Antibody substitutions at the surface of a Campylobacter YlxR domain

The starting design is an antibody Fv that sits against a YlxR domain-containing protein from Campylobacter through the CDR loops of its heavy variable domain, VH, with its light partner, VL, alongside.

Target sequence: MQIRSCVVCKNKFEQKKLLRFRIKNYKINKEDLTGRSFYICSDCIKKEEKILKKAVSRFVRISSLDELKGD

Starting design: VH: EVQLVQSGAEVKKPGASVKVSCKASGYSFTHYEFHWVRQAPGQGLEWIGGIILYSDKIFYRRKFQGRVTMTADTSTSTVYMELSSLRSEDTAVYYCARNKRIDSKYFAYWGQGTLVTVSS VL: DVQVTQSPSSLSASVGDRVTITCRSSQSLLDSNGKNLLSWYLHKPGKAPQLLIYEASKRASGVPDRFSGSGSGTDFTLTISSLQPEDFATYYCQQSLTNPYTFGQGTKVEIK

Folding the sequences together gives this model.
């Protein structure tokens, strides 16, 4: 059982109950399963764009929430 | 170019069970929800239930509660629906469907459908 | 359960016609973020359903401009501005605000 913190609320959860985002060169890695990760819980992914962008900004540089939540 | 590929057609007798698979391609299998929808001959679309992979939540339409089980295998990027105690009324095409945007509630991607025929 | 009811159940139209289909929900479909959780799908025999419109008015990727959605709360409309031969199909609205997610009964669009 792996435990990770949500980068938004800082609470701890089982990793399988979290959205996992992988980092490559300050972008979300959508090409393979490599690189370090950050995690967002199911409640926090529903928060407004400003909050989500701020929370992820220390890991990745995104211009719109579509880069985080879209395909 | 997300693709959902379902297992092949099944013919079953009343009282049997069927397990339909839906293999997903594309990025981040666990970011999404998968839903099962069926269409019986001459009928409209009917939602059966869904599985939310990143929250580990499963929910079923009440009429199927107790007869349906939805599971996922992250190592093969495959979701399953098992329907037990089959009746002739369960004859239908069964579709799996997936959302596109994380936490969205609309079905952007669909499998090709699996015909399940229940006959005596 | 939330019921969604479509009108009409079927219609016949010619290529080039403007087609309007309505969907009425037994409850408001506005969520806490102000989004209407109402979708429209196209379904042809032997093919998978295809998402046309999500969140009442947003066109899905790859869907032609002739398809548009409108409405809020309980009353919703799908419009096809100029019907094409490939548009004859059955159209379904769906609410996804509350479990169980429910589809309308469908509207069959036949080309004369």

Numbering is sequential along each chain. All structures here are predicted, and every statement about binding comes from computed assessment of their interfaces, with nothing measured.

In CDR-H3, VH I102 rests against target L19, F21, I45 and K69, and its backbone hydrogen-bonds to that of K69. On either side, VH R101 forms a salt bridge with target D66 and VH D103 lies against target I45 and K46. In CDR-H1, VH H31 also covers target L19 and F21 and hydrogen-bonds to the R20 backbone, while VH Y27 leans on target K30. In CDR-H2, VH Y54 meets target L19 and S42, and VH D56 meets target K17. The last target residue, D71, forms a salt bridge with VH R98 and hydrogen bonds with VH Y32 and Y109, and it touches VH K100.

Each design is built from and compared with the baseline, the best design so far.

1. The first design combines VH Y27N, Y54H, D56N and I102F. The modelled interaction gets much weaker. No reliable pose emerges, so the new contacts cannot be read. All the replaced residues touch the target in the baseline. Phenylalanine may fit poorly where VH I102 meets target L19, F21 and I45, but the loss cannot be assigned to any one substitution.

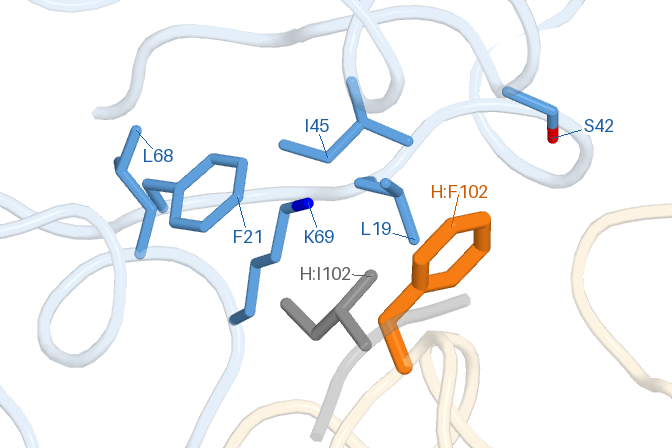
VH I102F near target L19, F21, I45 and K69, with the old side chain gray, the new one orange and target residues blue. In every panel, a dashed line is a polar contact in that particular model; the discussion ignores those that don't recur across predictions.

2. With VH S28N alone, the modelled interaction stays about the same. Serine has no consistent target partner, and the longer asparagine only grazes target R20, R22 and K30. Elsewhere, VH Y27 picks up target L33 while VH D103 loses target I45. The position appears peripheral, and the baseline is unchanged.

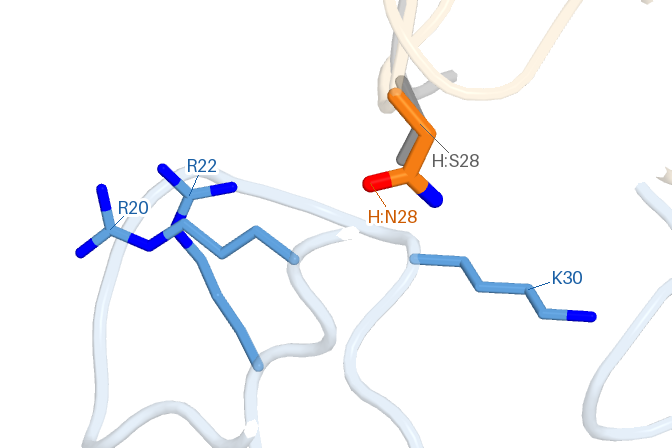
VH S28N beside target R20, R22 and K30.

3. VH H31F together with F107L makes the modelled interaction much weaker. The new ring at VH 31 still covers target L19 and F21 and lies against R20, but it lacks histidine's ring nitrogens, and the hydrogen bond to the R20 backbone disappears. That is a plausible cause. However, VH 107, which has no steady target contact in either form, could matter by supporting CDR-H3.

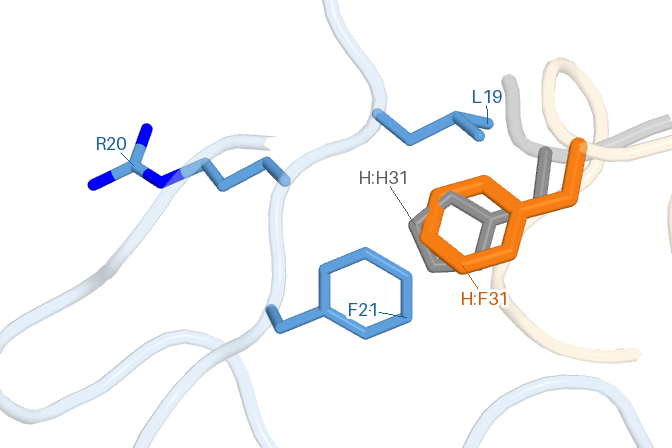
VH H31F with target L19, R20 and F21.

4. This design carries VH I102V and Y106P, and its modelled interaction is far weaker. It cannot be placed on the target with confidence. Valine offers less surface to the hydrophobic patch under VH I102. VH Y106 has no regular target contact, but proline there restricts the backbone and might reshape the loop. Either could be responsible.

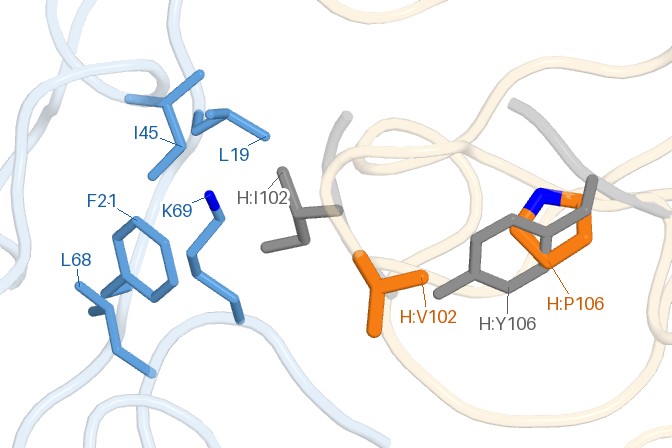
VH I102V and Y106P laid onto the baseline pose, with target L19, F21, I45 and K69.

5. VH Y27T leaves the modelled interaction essentially unchanged. Where tyrosine rests on target K30, threonine hydrogen-bonds to the K30 backbone and touches both K30 and D32. The polar contact may roughly compensate for the missing ring. The starting design remains the baseline.

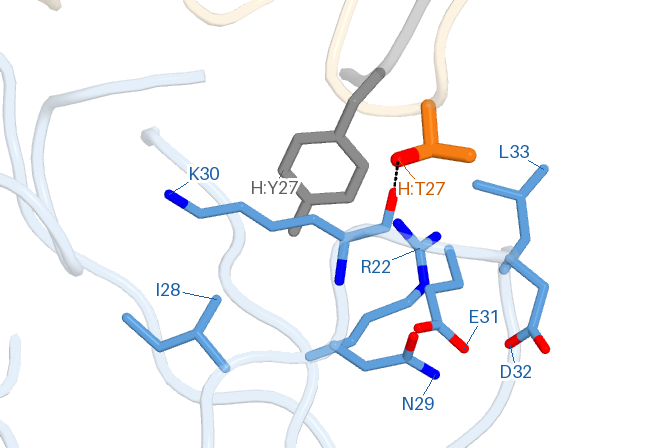
VH Y27T beside the target stretch from I28 to L33.

6. After VH I102L, the modelled interaction gets weaker. Leucine keeps target L19, I45 and K69, including the backbone hydrogen bond, but no longer reaches F21. VH D103 also loses target I45, while VH Y109 settles against target D71. Leucine and isoleucine are equal in size and both hydrophobic, so this patch seems sensitive to where the side chain branches.

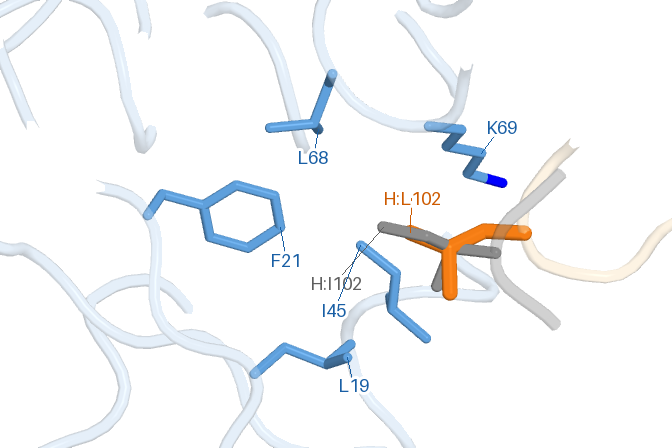
VH I102L among target L19, F21, I45, L68 and K69.

7. VH S28N, Y32F, S55K and R101F enter together, and the modelled interaction gets stronger. Arginine at VH 101 pairs with target D66 but also brings positive charge close to target K69. Phenylalanine gives up the salt bridge, removes that likely repulsion and lies along target D66, K69 and G70. VH F32 rests against target D71 in place of tyrosine's hydrogen bond, and framework residue VH V2 joins it there, while VH Y109 loses its bond to D71. VH K55 meets target S42 more fully than serine does, though close to the like charge of target K46. VH N28 has no steady partner, and VH D103 loses target I45. The exchange at VH 101 is an attractive explanation, but it is not isolated. All four substitutions pass into the new baseline.

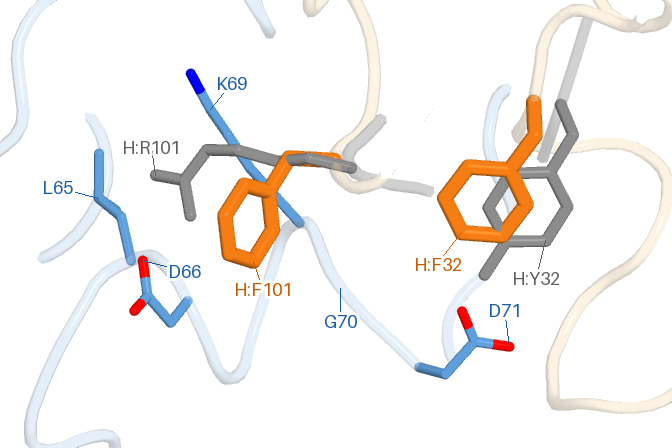
VH R101F and Y32F with target L65, D66, K69, G70 and D71.

8. On this baseline, VH Y27T produces no appreciable change in the modelled interaction. Tyrosine here hydrogen-bonds to the target N29 backbone and touches N29 and K30. Threonine bonds instead to the K30 backbone and touches D32 and L33. One hold on this target loop appears about as good as the other, and the substitution is not kept.

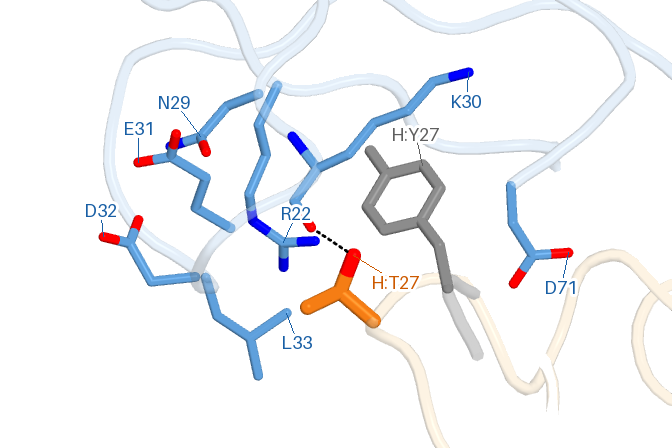
VH Y27T with target N29, K30, E31, D32 and L33.

9. The substitution VH D103I weakens the modelled interaction. Both side chains lie against target K46, so the contacts alone do not explain the result. A negative charge may suit the neighbourhood of that lysine better than a hydrocarbon does, even without a salt bridge.

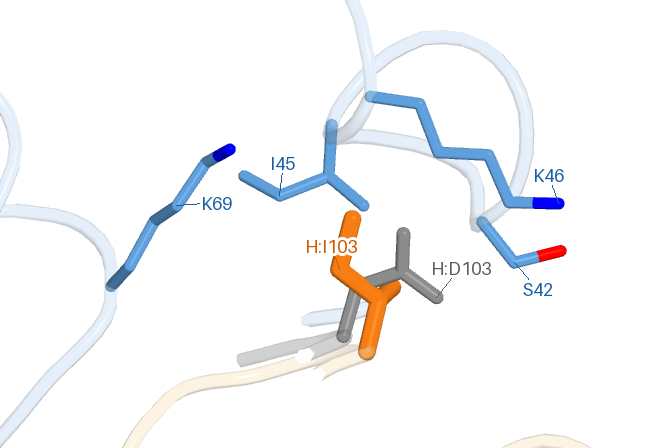
VH D103I near target S42, I45, K46 and K69.

10. Pairing VH Y27T with Y109R gives a stronger modelled interaction. Tyrosine at VH 109 has no steady contact in the baseline, whereas arginine forms a salt bridge with target D71. Around it, VH R98 sits more snugly against D71, and VH K100 gains a backbone-to-backbone hydrogen bond with that same residue. VH T27 bonds to the target K30 backbone and lies along K30 to L33. Since Y27T alone changes little in design 8, the new charge pair is the likelier source of the gain. Both substitutions join the baseline.

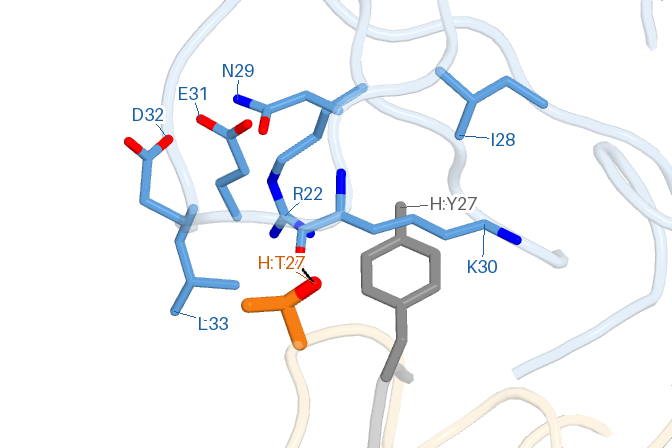
VH Y27T alongside target K30, E31, D32 and L33.

11. VH F101R and R109Y restore two starting residues, and the modelled interaction gets weaker. VH R101 regains its salt bridge with target D66, along with its closeness to the positive K69. VH Y109 only brushes target D71, and the snug fit of VH R98 and the backbone bond from VH K100 both go. Recovering the D66 pair apparently does not make up for these changes.

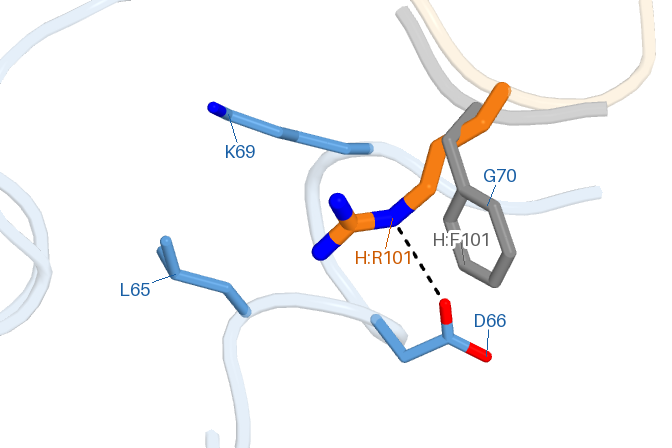
VH F101R with target L65, D66, K69 and G70.

12. With VH F101Y and I102Y, the modelled interaction becomes much weaker. VH Y101 keeps only target K69, and VH Y102 loses both target F21 and the backbone bond to K69. VH F32 gains target G70, but VH R98 and K100 loosen their hold on target D71. A bulky, polar-tipped ring in the hydrophobic patch may displace the loop, although the effects of the two tyrosines cannot be separated.

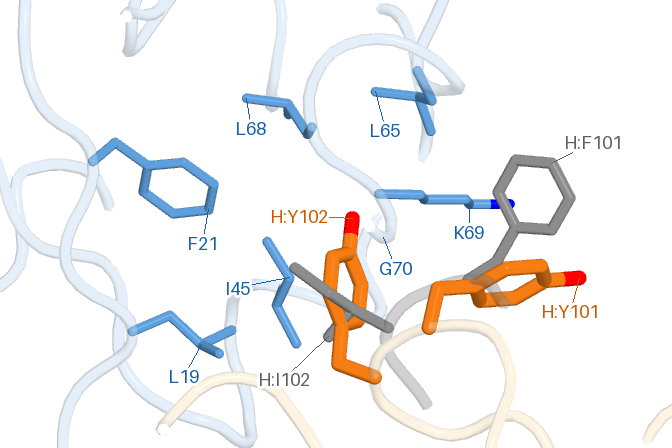
VH I102Y and F101Y with target L19, F21, I45, L65, K69 and G70.

13. This design combines VH H31W, Y54V, K100N and I102E. The result is a far weaker modelled interaction, with no dependable pose. In the baseline, VH H31, Y54 and I102 all converge on target L19. Enlarging the first, shrinking the second and charging the third plausibly disrupts that cluster, but individual contributions, including that of VH K100N, are unknown.

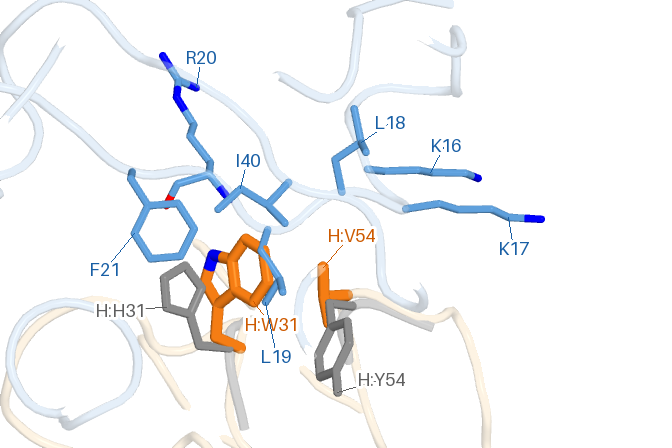
VH H31W and Y54V laid onto the baseline pose, with target K16 to F21 and I40.

14. VH I102Q by itself makes the modelled interaction much weaker. The binder's placement becomes uncertain, leaving no new contacts to interpret. Isoleucine covers target L19, F21 and I45, whose side chains offer an amide no hydrogen-bonding partners. A single substitution with this effect suggests that VH I102 anchors the interface.

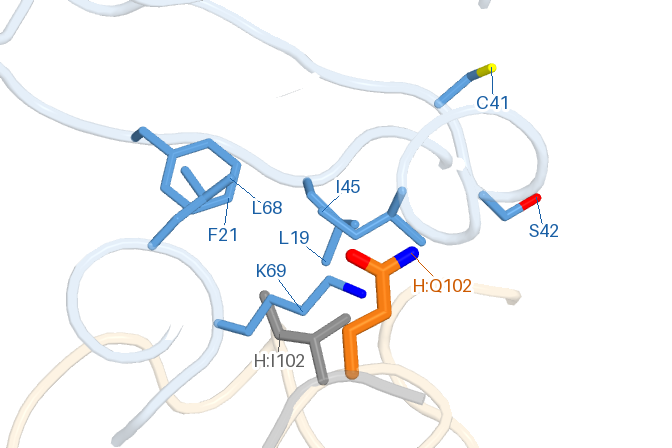
VH I102Q laid onto the baseline pose, with target L19, F21, I45 and K69.

15. With VH K100S, the modelled interaction gets stronger. Serine keeps the backbone-to-backbone hydrogen bond with target D71, which does not use the lysine side chain, and neighbouring VH F101 now also reaches target L65. The smaller, uncharged residue may let CDR-H3 settle closer to the target helix. This design becomes the baseline.

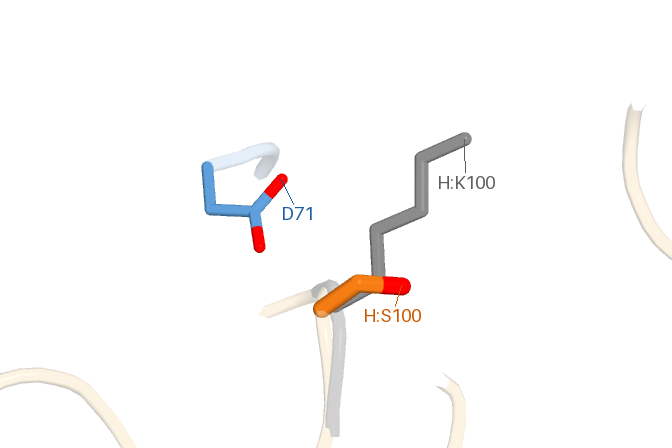
VH K100S beside target D71.

16. The single reversion VH R109Y weakens the modelled interaction. Tyrosine hydrogen-bonds to target D71 in place of arginine's salt bridge. VH R98 also fits less closely against D71, and VH S100 loses its backbone bond to it. This comparison isolates the value of VH R109, which seems both to complement the charge and to hold D71 where other residues can engage it.

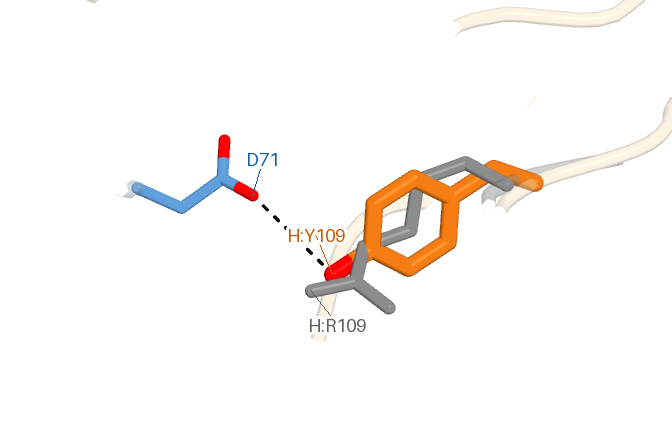
VH R109Y beside target D71.

17. When VH T27Y accompanies D103I, the modelled interaction gets much weaker. Tyrosine touches target I28 and K30 but gives up the K30 backbone bond and the stretch from E31 to L33. Isoleucine adds target S42 and I45 to K46, and VH N28 gains a bond to the target G70 backbone. Meanwhile VH F32 loses target D71, and VH K55 leaves target S42 and K46. The drop is larger than for D103I in design 9, so VH T27 may matter here, though the baselines also differ.

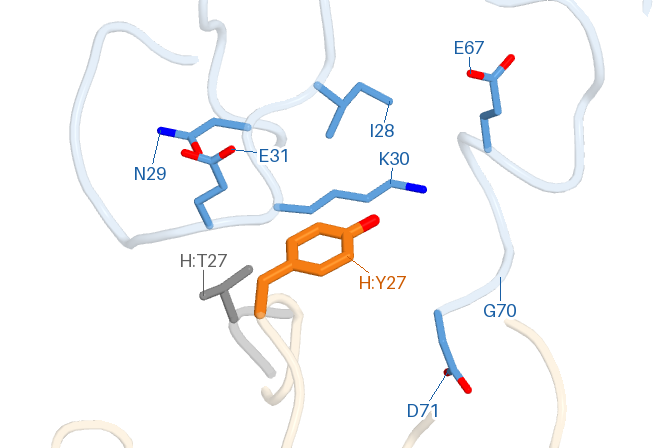
VH T27Y with target I28 to E31, G70 and D71.

18. VH N28S and R109Y together yield a weaker modelled interaction. Asparagine at VH 28 only skims target G70 and D71, and serine has no steady contact. As in design 16, VH Y109 trades the salt bridge with target D71 for a hydrogen bond, and the close fit of VH R98 and the backbone bond of VH S100 are lost. R109Y probably accounts for the result, and the baseline stands.

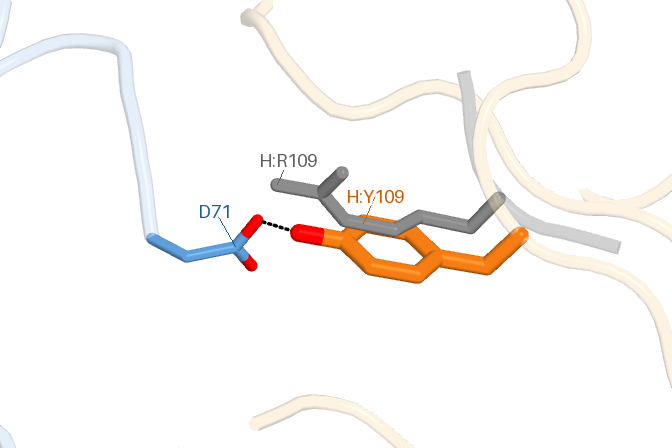
VH R109Y with target D71.

The best design overall is design 15, whose modelled interaction is much stronger than that of the starting design and whose interface is predicted with confidence. It carries VH Y27T, S28N, Y32F, S55K, K100S, R101F and Y109R, with VL unchanged.

Final design: VH: EVQLVQSGAEVKKPGASVKVSCKASGTNFTHFEFHWVRQAPGQGLEWIGGIILYKDKIFYRRKFQGRVTMTADTSTSTVYMELSSLRSEDTAVYYCARNSFIDSKYFARWGQGTLVTVSS VL: DVQVTQSPSSLSASVGDRVTITCRSSQSLLDSNGKNLLSWYLHKPGKAPQLLIYEASKRASGVPDRFSGSGSGTDFTLTISSLQPEDFATYYCQQSLTNPYTFGQGTKVEIK

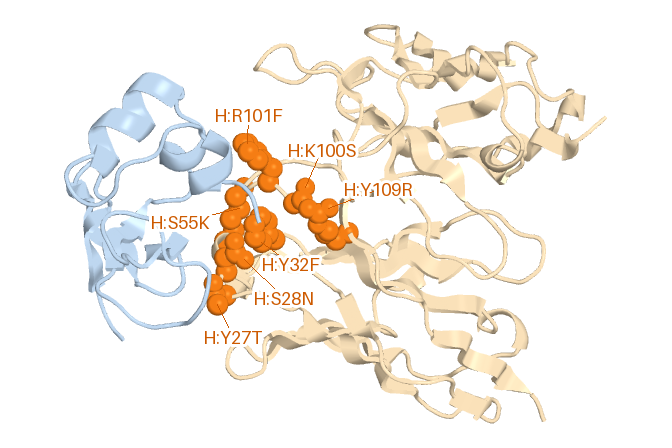
The whole final complex, with the target pale blue, the binder pale orange and side chains that differ from the start as orange spheres.

The predictions favor a binder that holds both the hydrophobic patch of target L19, F21 and I45 and the acidic target D71. The patch prefers isoleucine at VH 102, where even leucine falls short. Beside it sit VH Y54 and VH H31, whose ring also hydrogen-bonds to the target R20 backbone. Both seem worth retaining, though neither is tested alone. Target D71 favors arginine at VH 109 alongside VH R98, with serine preferred to lysine at VH 100, where the backbone makes the bond.

Around these sites, the predictions favor aspartate over isoleucine at VH 103, near target K46. Phenylalanines at VH 101 and 32, lysine at VH 55 and asparagine at VH 28 are supported only as a group. Threonine at VH 27 fits the target loop from K30 to L33, although alone it changes little. For predicted binding, the changes to avoid are polar or aromatic residues at VH 102, tyrosine in place of VH R109, isoleucine at VH 103 and, more tentatively, losing the histidine at VH 31.